# Redesigning a nanobody against a Lichtheimia SNRNP25 ubiquitin-like domain-containing protein

Target: MIEELETLIAIEQGRAYRIKVDRNKLEPMYIVVKQASSIRDIKRLIQIQFGRIHPQQRVSWKYIWRTFCLSFKGKRLLDDEAVVSQLGIAQDSVLTFTKLAFEKGNHRPAWRRRQHS

Starting nanobody, numbered sequentially along the chain: QVQLVESGGGLVQPGGSLRLSCAASRSLSSFLDVGWYRQAPGKERESVASHSFVESTDYADSVKGRFTISRDNAKNTVYLQMNSLKPEDTAVYYCTTVDSYTGRRSWGQGTQVTVSS

All structures and binding effects described here come from computation, and none has been measured.

## V98Y + Y101D

The first variant, V98Y + Y101D, scores below the starting design. In that parent, the nanobody's V98 in CDR3 rests against target Y63, while its Y101 lies along target R58 and hydrogen bonds to it. Aspartate might seem a natural partner for arginine, but it gives up the ring's broad surface, and tyrosine at 98 needs much more room than valine. The variant has no reliable pose, so these explanations are guesses.

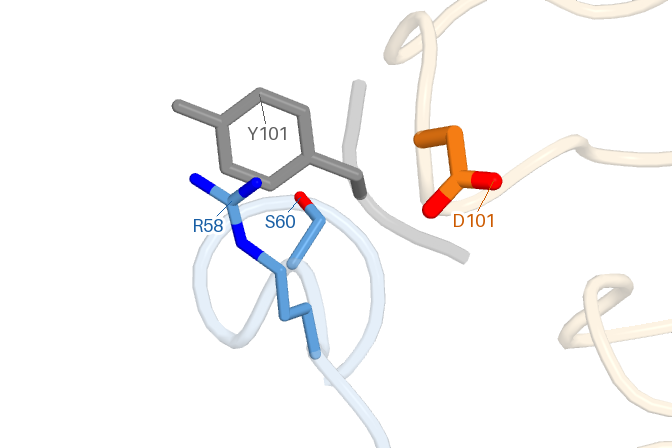
Y101D overlaid on the parent's pose near target R58 and S60, with the old side chain in gray, the new one in orange and target residues in blue. The close-ups each come from a single predicted structure, whose polar contacts are dashed; a bond that most other predictions lack is treated as absent in the text.

## S100I + Y101F

With S100I + Y101F, also in CDR3, the modelled interaction gets weaker. The parent's S100 hydrogen bonds to the backbone of target R58 and pairs backbone to backbone with target S60. Both changes remove a hydroxyl, and isoleucine adds branched bulk beside the target loop. No dependable pose emerges to show which matters more.

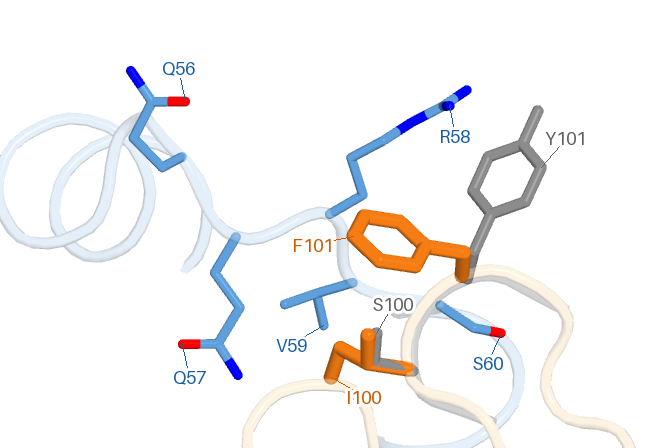
S100I + Y101F overlaid on the parent's pose, beside target residues Q56 through S60.

## S29Y + S52T

S29Y + S52T is predicted to destabilize the complex. Both nanobody serines make only glancing contacts in the parent, S29 in CDR1 with target Q57 and S52 in CDR2 with target L26 and F68. Larger side chains could in principle fill these gaps, but the variant's placement is uncertain and the contacts leave the loss unexplained.

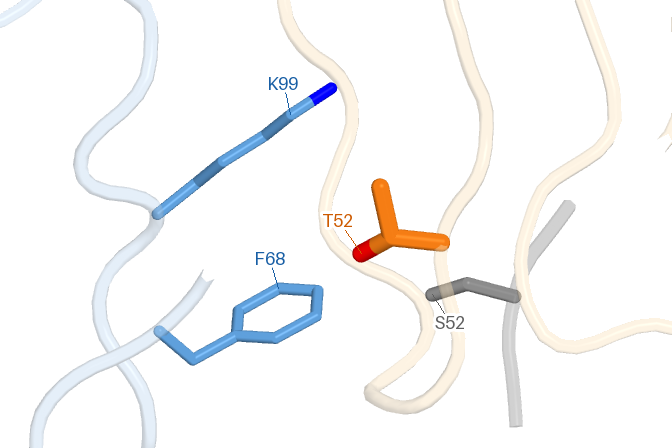
S52T with target F68 and K99.

## D58E

D58E scores about level with the parent. The nanobody's D58, in CDR2, only grazes target K99, whereas the longer glutamate settles against both K99 and F102 of the target. The extra reach brings no clear benefit, and aspartate stays.

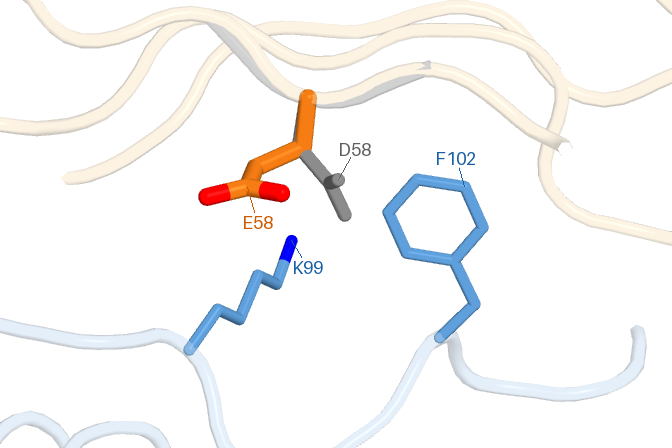
D58E near target K99 and F102, with the old binder overlaid on the new pose.

## S52G + S100R

The modelled interaction holds steady with S52G + S100R. Glycine gives up the light contacts of nanobody S52. Arginine at 100 preserves the hydrogen bonds to the backbone of target R58 and S60, and also lies against target Q57 and V59. A long, flexible side chain can evidently fit here, at least in this pairing, but the starting design remains the parent.

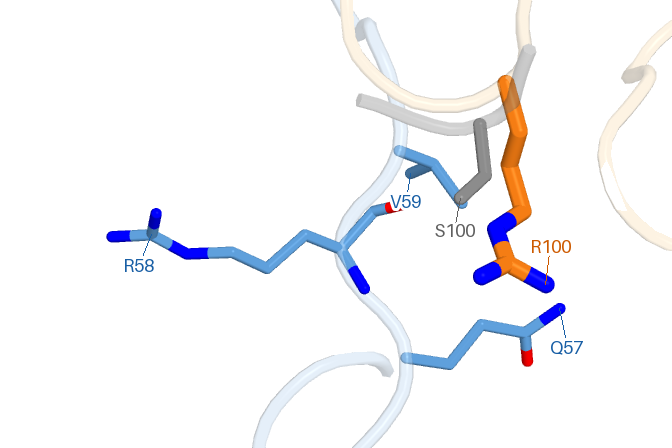
S100R beside target Q57, R58 and V59.

## V54I

V54I is predicted to stabilize the complex. The nanobody's V54, in CDR2, sits against target F68 and F97, two aromatic residues on strands. Isoleucine keeps F97, trades F68 for target R23 and makes a backbone hydrogen bond to target N24, as does the neighbouring nanobody E55. The extra carbon seems to seat CDR2 better against that target loop. This variant becomes the parent.

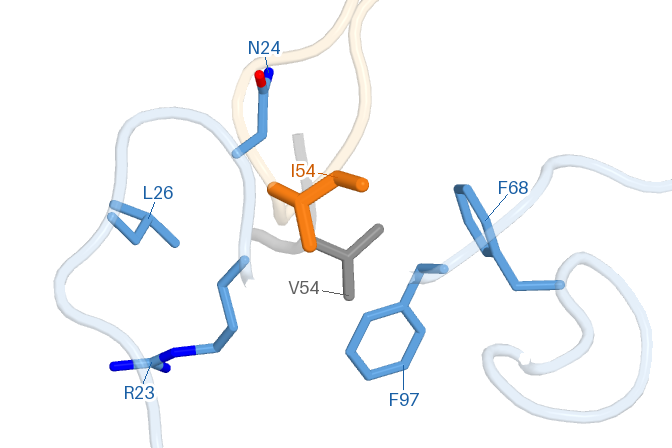
V54I among target R23, N24, L26, F68 and F97.

## E55V + S56G

E55V + S56G scores far above the parent. Nanobody E55 had been lying against target K25 and L26, with its backbone bonded to target N24. The pose now shifts, and V55 takes over the contacts with target F68 and F97 from nanobody F53. That phenylalanine also leaves target I64, meeting target F50 instead and forming a backbone hydrogen bond to target R23. In the framework, nanobody S47 gains a hydrogen bond to target K99.

A plausible reading is that valine offers the aromatic patch a nonpolar partner, while glycine, which itself only skims the target, lets CDR2 bend into place. Their contributions cannot be separated, and both are carried forward.

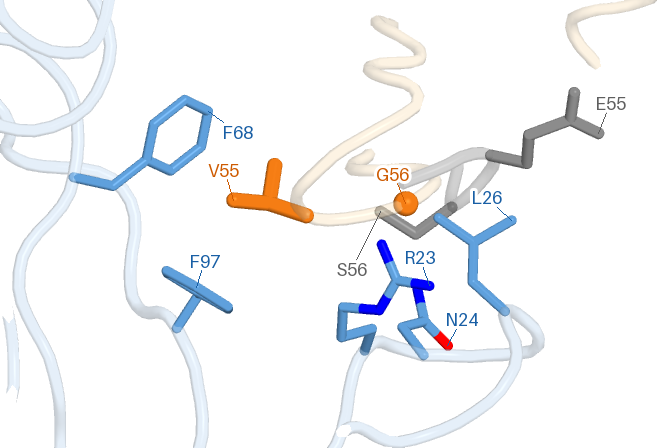
E55V + S56G near target R23, N24, L26, F68 and F97, with the old binder overlaid on the new pose.

## S100N

S100N makes the modelled interaction much weaker. Asparagine keeps the backbone pairing with target S60 but loses serine's hydrogen bond to the backbone of target R58, and nanobody F53 comes away from target V59. Size alone is an unlikely cause, since arginine was tolerated in an earlier background. The short amide may fit this loop awkwardly and disturb the packing nearby.

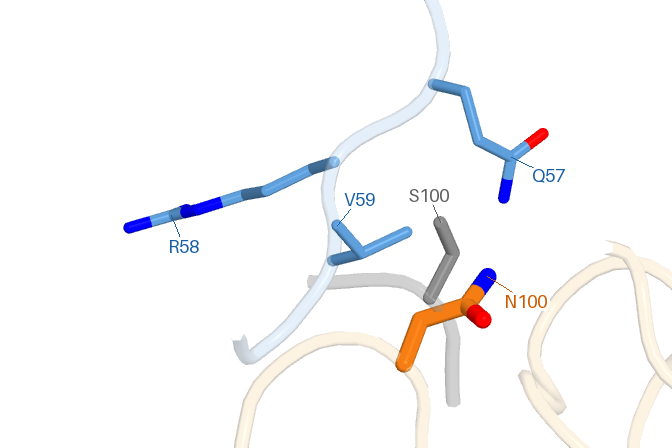
S100N beside target Q57, R58 and V59.

## S50V + I54D

S50V + I54D falls far below the parent in score, with no trustworthy pose. In the parent, nanobody S50 in CDR2 just brushes target K99, while I54 occupies a hydrophobic pocket made of target F50, V59, W61 and I64. Burying aspartate there would strip water from a charge with little compensation. That is the likelier problem, although S50V is not tested alone.

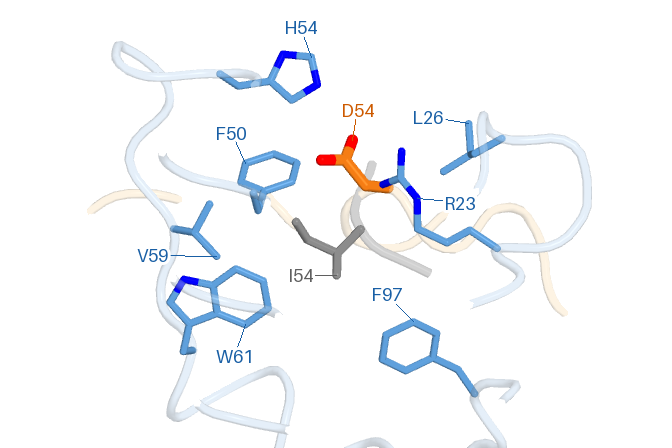
I54D overlaid on the parent's pose, with target residues including R23, F50, V59, W61 and F97.

## S29F + I54L

For S29F + I54L, the prediction is a strongly destabilized complex. Nanobody F29 gains a backbone hydrogen bond to target Q57. L54 still touches target F50, W61 and I64 and adds F68 and F97, but loses V59 and the backbone bond to R23. The pose shifts, and nanobody D58 leaves target K99. Leucine branches farther from the backbone than isoleucine and may seat the loop differently, though the new ring at 29 could also be responsible.

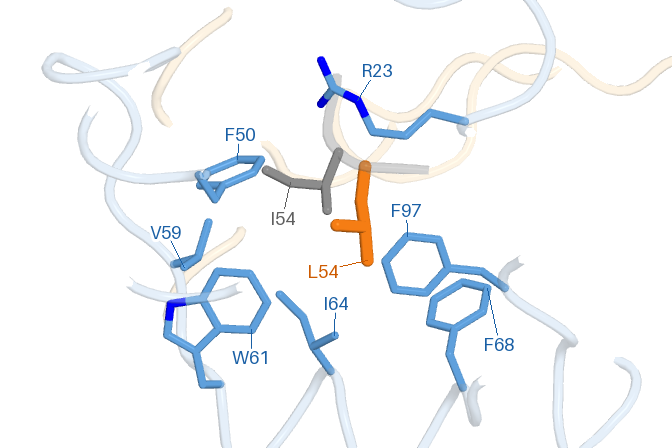
I54L among target R23, F50, V59, W61, I64, F68 and F97.

## S30D + I54V

The modelled interaction gets stronger with S30D + I54V. Nanobody position 30, in CDR1, has no lasting target contact as either serine or aspartate. V54 retains isoleucine's pocket contacts and its backbone bond to target R23, while nanobody S100 loses its bond to target R58.

These contacts do not explain the gain. Valine may fit the pocket more comfortably now that CDR2 has moved, or the added negative charge may suit a target rich in lysine and arginine. Both changes enter the parent, returning position 54 to its original residue.

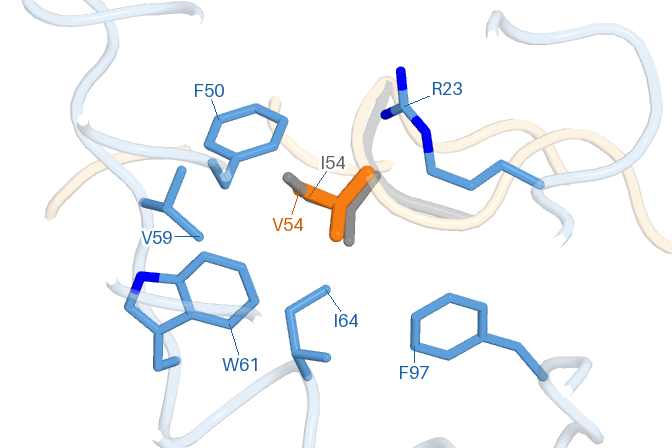
I54V with target R23, F50, V59, W61, I64 and F97.

## T102S

T102S leaves the score essentially unchanged. This CDR3 residue of the nanobody makes only marginal contact with target S60 before and after the change. Threonine's methyl group appears to contribute little, and the parent is kept.

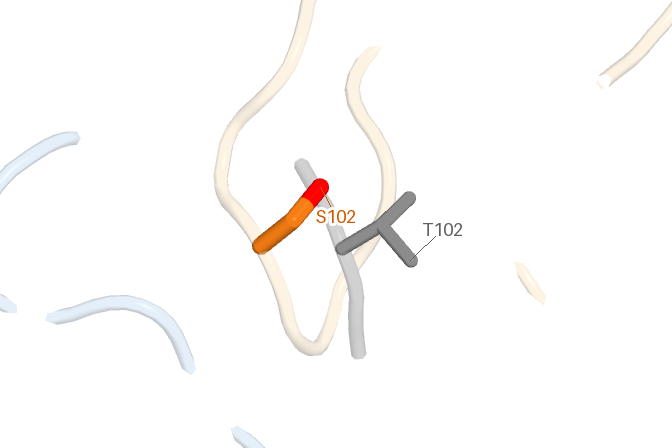
T102S, with no target residue close enough to be drawn.

## D33E + V55I

D33E + V55I is predicted to destabilize the complex considerably. In CDR1, nanobody E33 keeps aspartate's hydrogen bond to target Y63 but no longer nestles against the ring. I55 holds target F68 and F97 but loses I64. Elsewhere, nanobody L32 parts from target S60, and nanobody S50 and D58 lose their contacts with target K99. Each change adds just one carbon, which suggests that at least one of these sites is already a close fit.

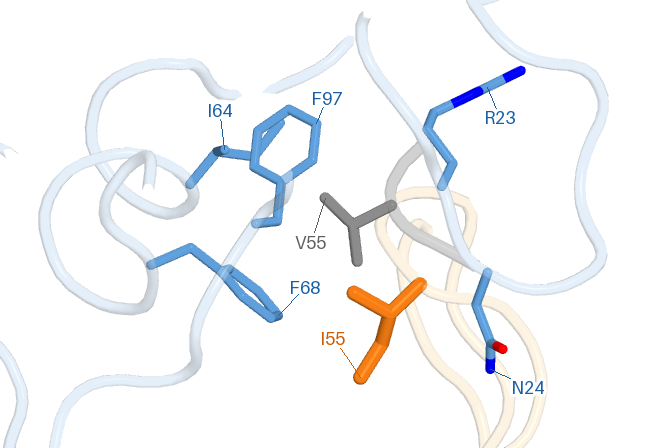
V55I with target R23, N24, I64, F68 and F97.

## D58N

With D58N, the modelled interaction is about as strong as before. Nanobody D58 leans on target K99, whereas asparagine only grazes target N24, F68 and K99. The negative charge appears dispensable, but removing it gains nothing, so the change is dropped.

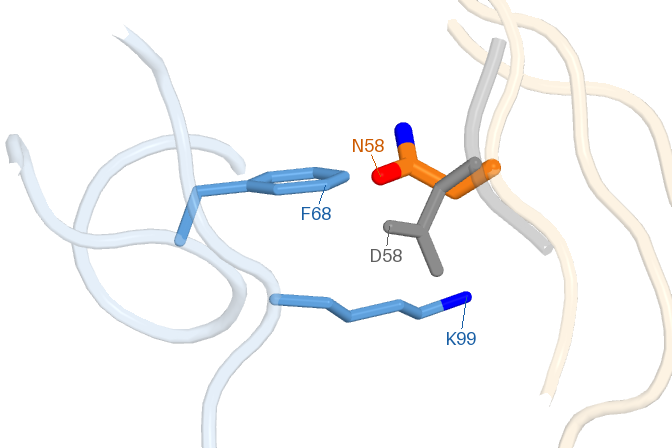
D58N near target F68 and K99.

## S50E + V55Q

S50E + V55Q scores below the parent. Nanobody E50 turns serine's hydrogen bond with target K99 into a salt bridge. Q55 stays against target F68 and hydrogen bonds to target N24 and F97, but gives up nonpolar contact with I64 and F97. Nanobody V54 moves off target F50 toward F68 and F97, and the nanobody's L32 and S47 lose target S60 and K99, respectively. The new polar bonds apparently fail to repay the disturbed packing.

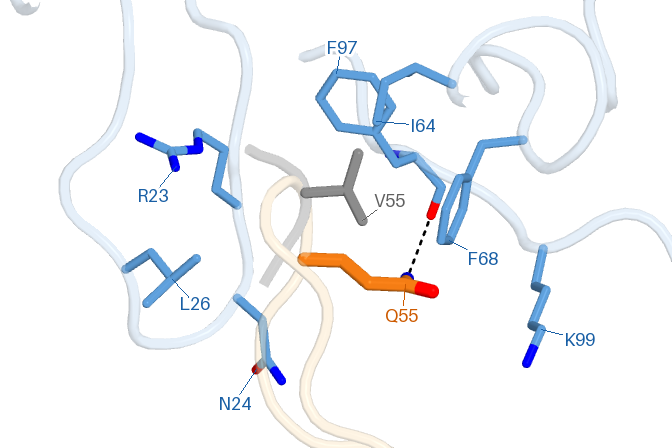
V55Q with target R23, N24, L26, I64, F68, F97 and K99.

## D58N + Y101F

D58N + Y101F is predicted to leave the stability of the complex about the same. Nanobody N58 again makes only faint contacts, and F101 rests on target R58 just as tyrosine does. Since D58N is neutral alone, the hydroxyl at 101 seems unnecessary in this parent. Neither change is kept.

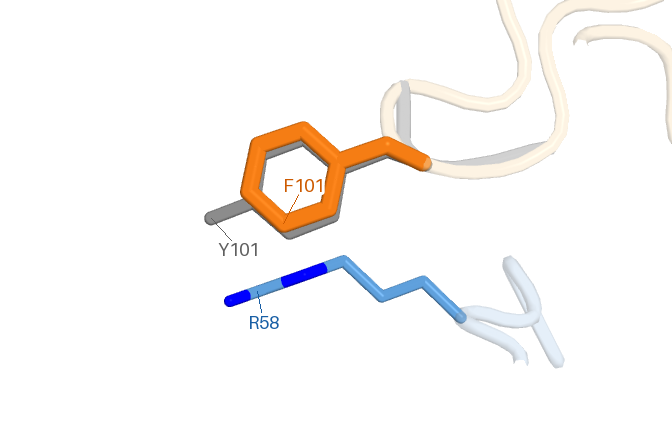
Y101F beside target R58.

## S50G

S50G ties roughly with the parent in score. Glycine removes the hydrogen bond from nanobody position 50 to target K99, while nanobody D58 forms a salt bridge with that lysine. The flexible lysine seems able to switch partners at little cost. Serine stays.

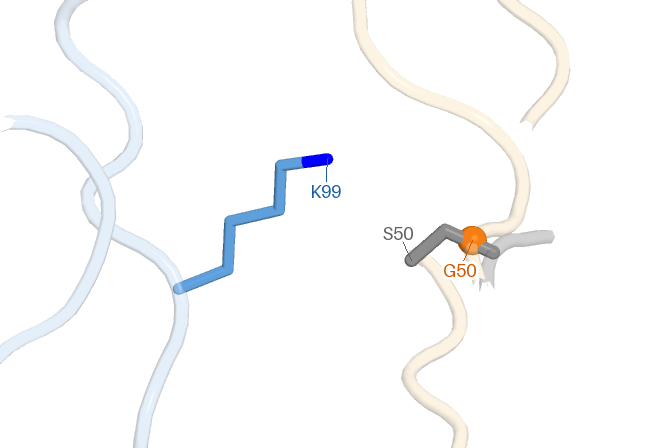
S50G near target K99.

## S29N + S52K

The modelled interaction weakens sharply with S29N + S52K. Nanobody N29 gains a backbone hydrogen bond to target Q57, and K52 reaches target F68. The pose shifts, however, and although nanobody V54 picks up target F97, CDR1 loses much of its hold: L32 leaves target S60 and I64, and D33 no longer hydrogen bonds to target Y63. Either larger side chain may be buying a peripheral contact at the expense of central ones.

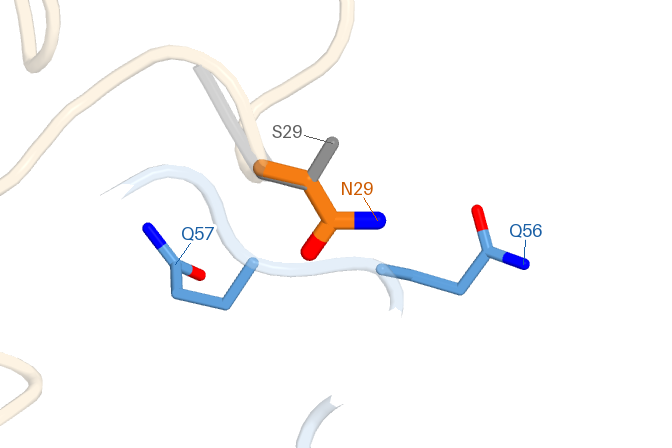
S29N near target Q56 and Q57, with the old binder overlaid on the new pose.

## V54R

V54R is predicted to destabilize the complex severely, and the variant has no credible pose. The parent's V54 fits among target F50, V59, W61 and I64, with its backbone bonded to target R23. Arginine is probably both too long and too polar for that pocket.

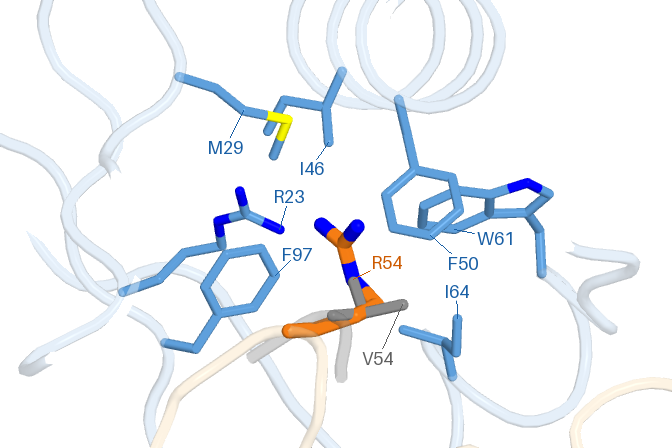
V54R with target residues including R23, F50, W61, I64 and F97.

## What this target wants from a binder

The best design carries S30D + E55V + S56G and scores far above the starting nanobody, with a confidently predicted interface.

Final sequence: QVQLVESGGGLVQPGGSLRLSCAASRSLSDFLDVGWYRQAPGKERESVASHSFVVGTDYADSVKGRFTISRDNAKNTVYLQMNSLKPEDTAVYYCTTVDSYTGRRSWGQGTQVTVSS

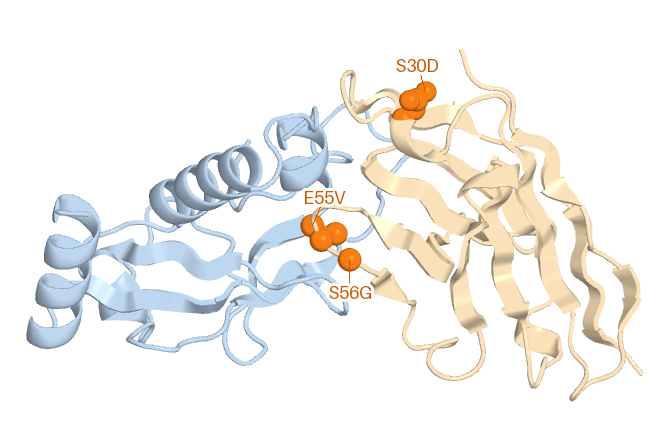
The final complex, with the target in pale blue, the binder in pale orange and side chains that differ from the start as orange spheres.

Above all, the predictions favor a compact hydrophobic stretch in CDR2. Nanobody V54 fills the pocket of target F50, V59, W61 and I64, V55 covers target I64, F68 and F97, and F53 adds a ring against target F50, Q57 and V59. Backbone hydrogen bonds tie this stretch to target R23 and N24. Valine at 55 with glycine at 56 gives the largest predicted gain. At 54, small β-branched residues fare best and charges are to be avoided, while variants with a larger or polar replacement for V55 score lower.

Around this core, the models favor keeping nanobody L32, D33 and V98 against target Y63, with R105 supplying another hydrogen bond to it. In CDR3, the backbone at 100 pairs with target S60, and serine is preferable to asparagine there. An aromatic ring at 101, either tyrosine or phenylalanine, suits target R58.

The edges are more forgiving in these predictions. Nanobody S47, S50 and D58 surround target K99, yet S50G, D58N and T102S each make little difference. Aspartate at 30 is favored only as part of a pair with I54V. Every variant that enlarges nanobody position 29 or 52 scores lower, though each includes a second change. Overall, the predictions favor preserving the fit of the hydrophobic core over adding hydrogen bonds or salt bridges around its rim.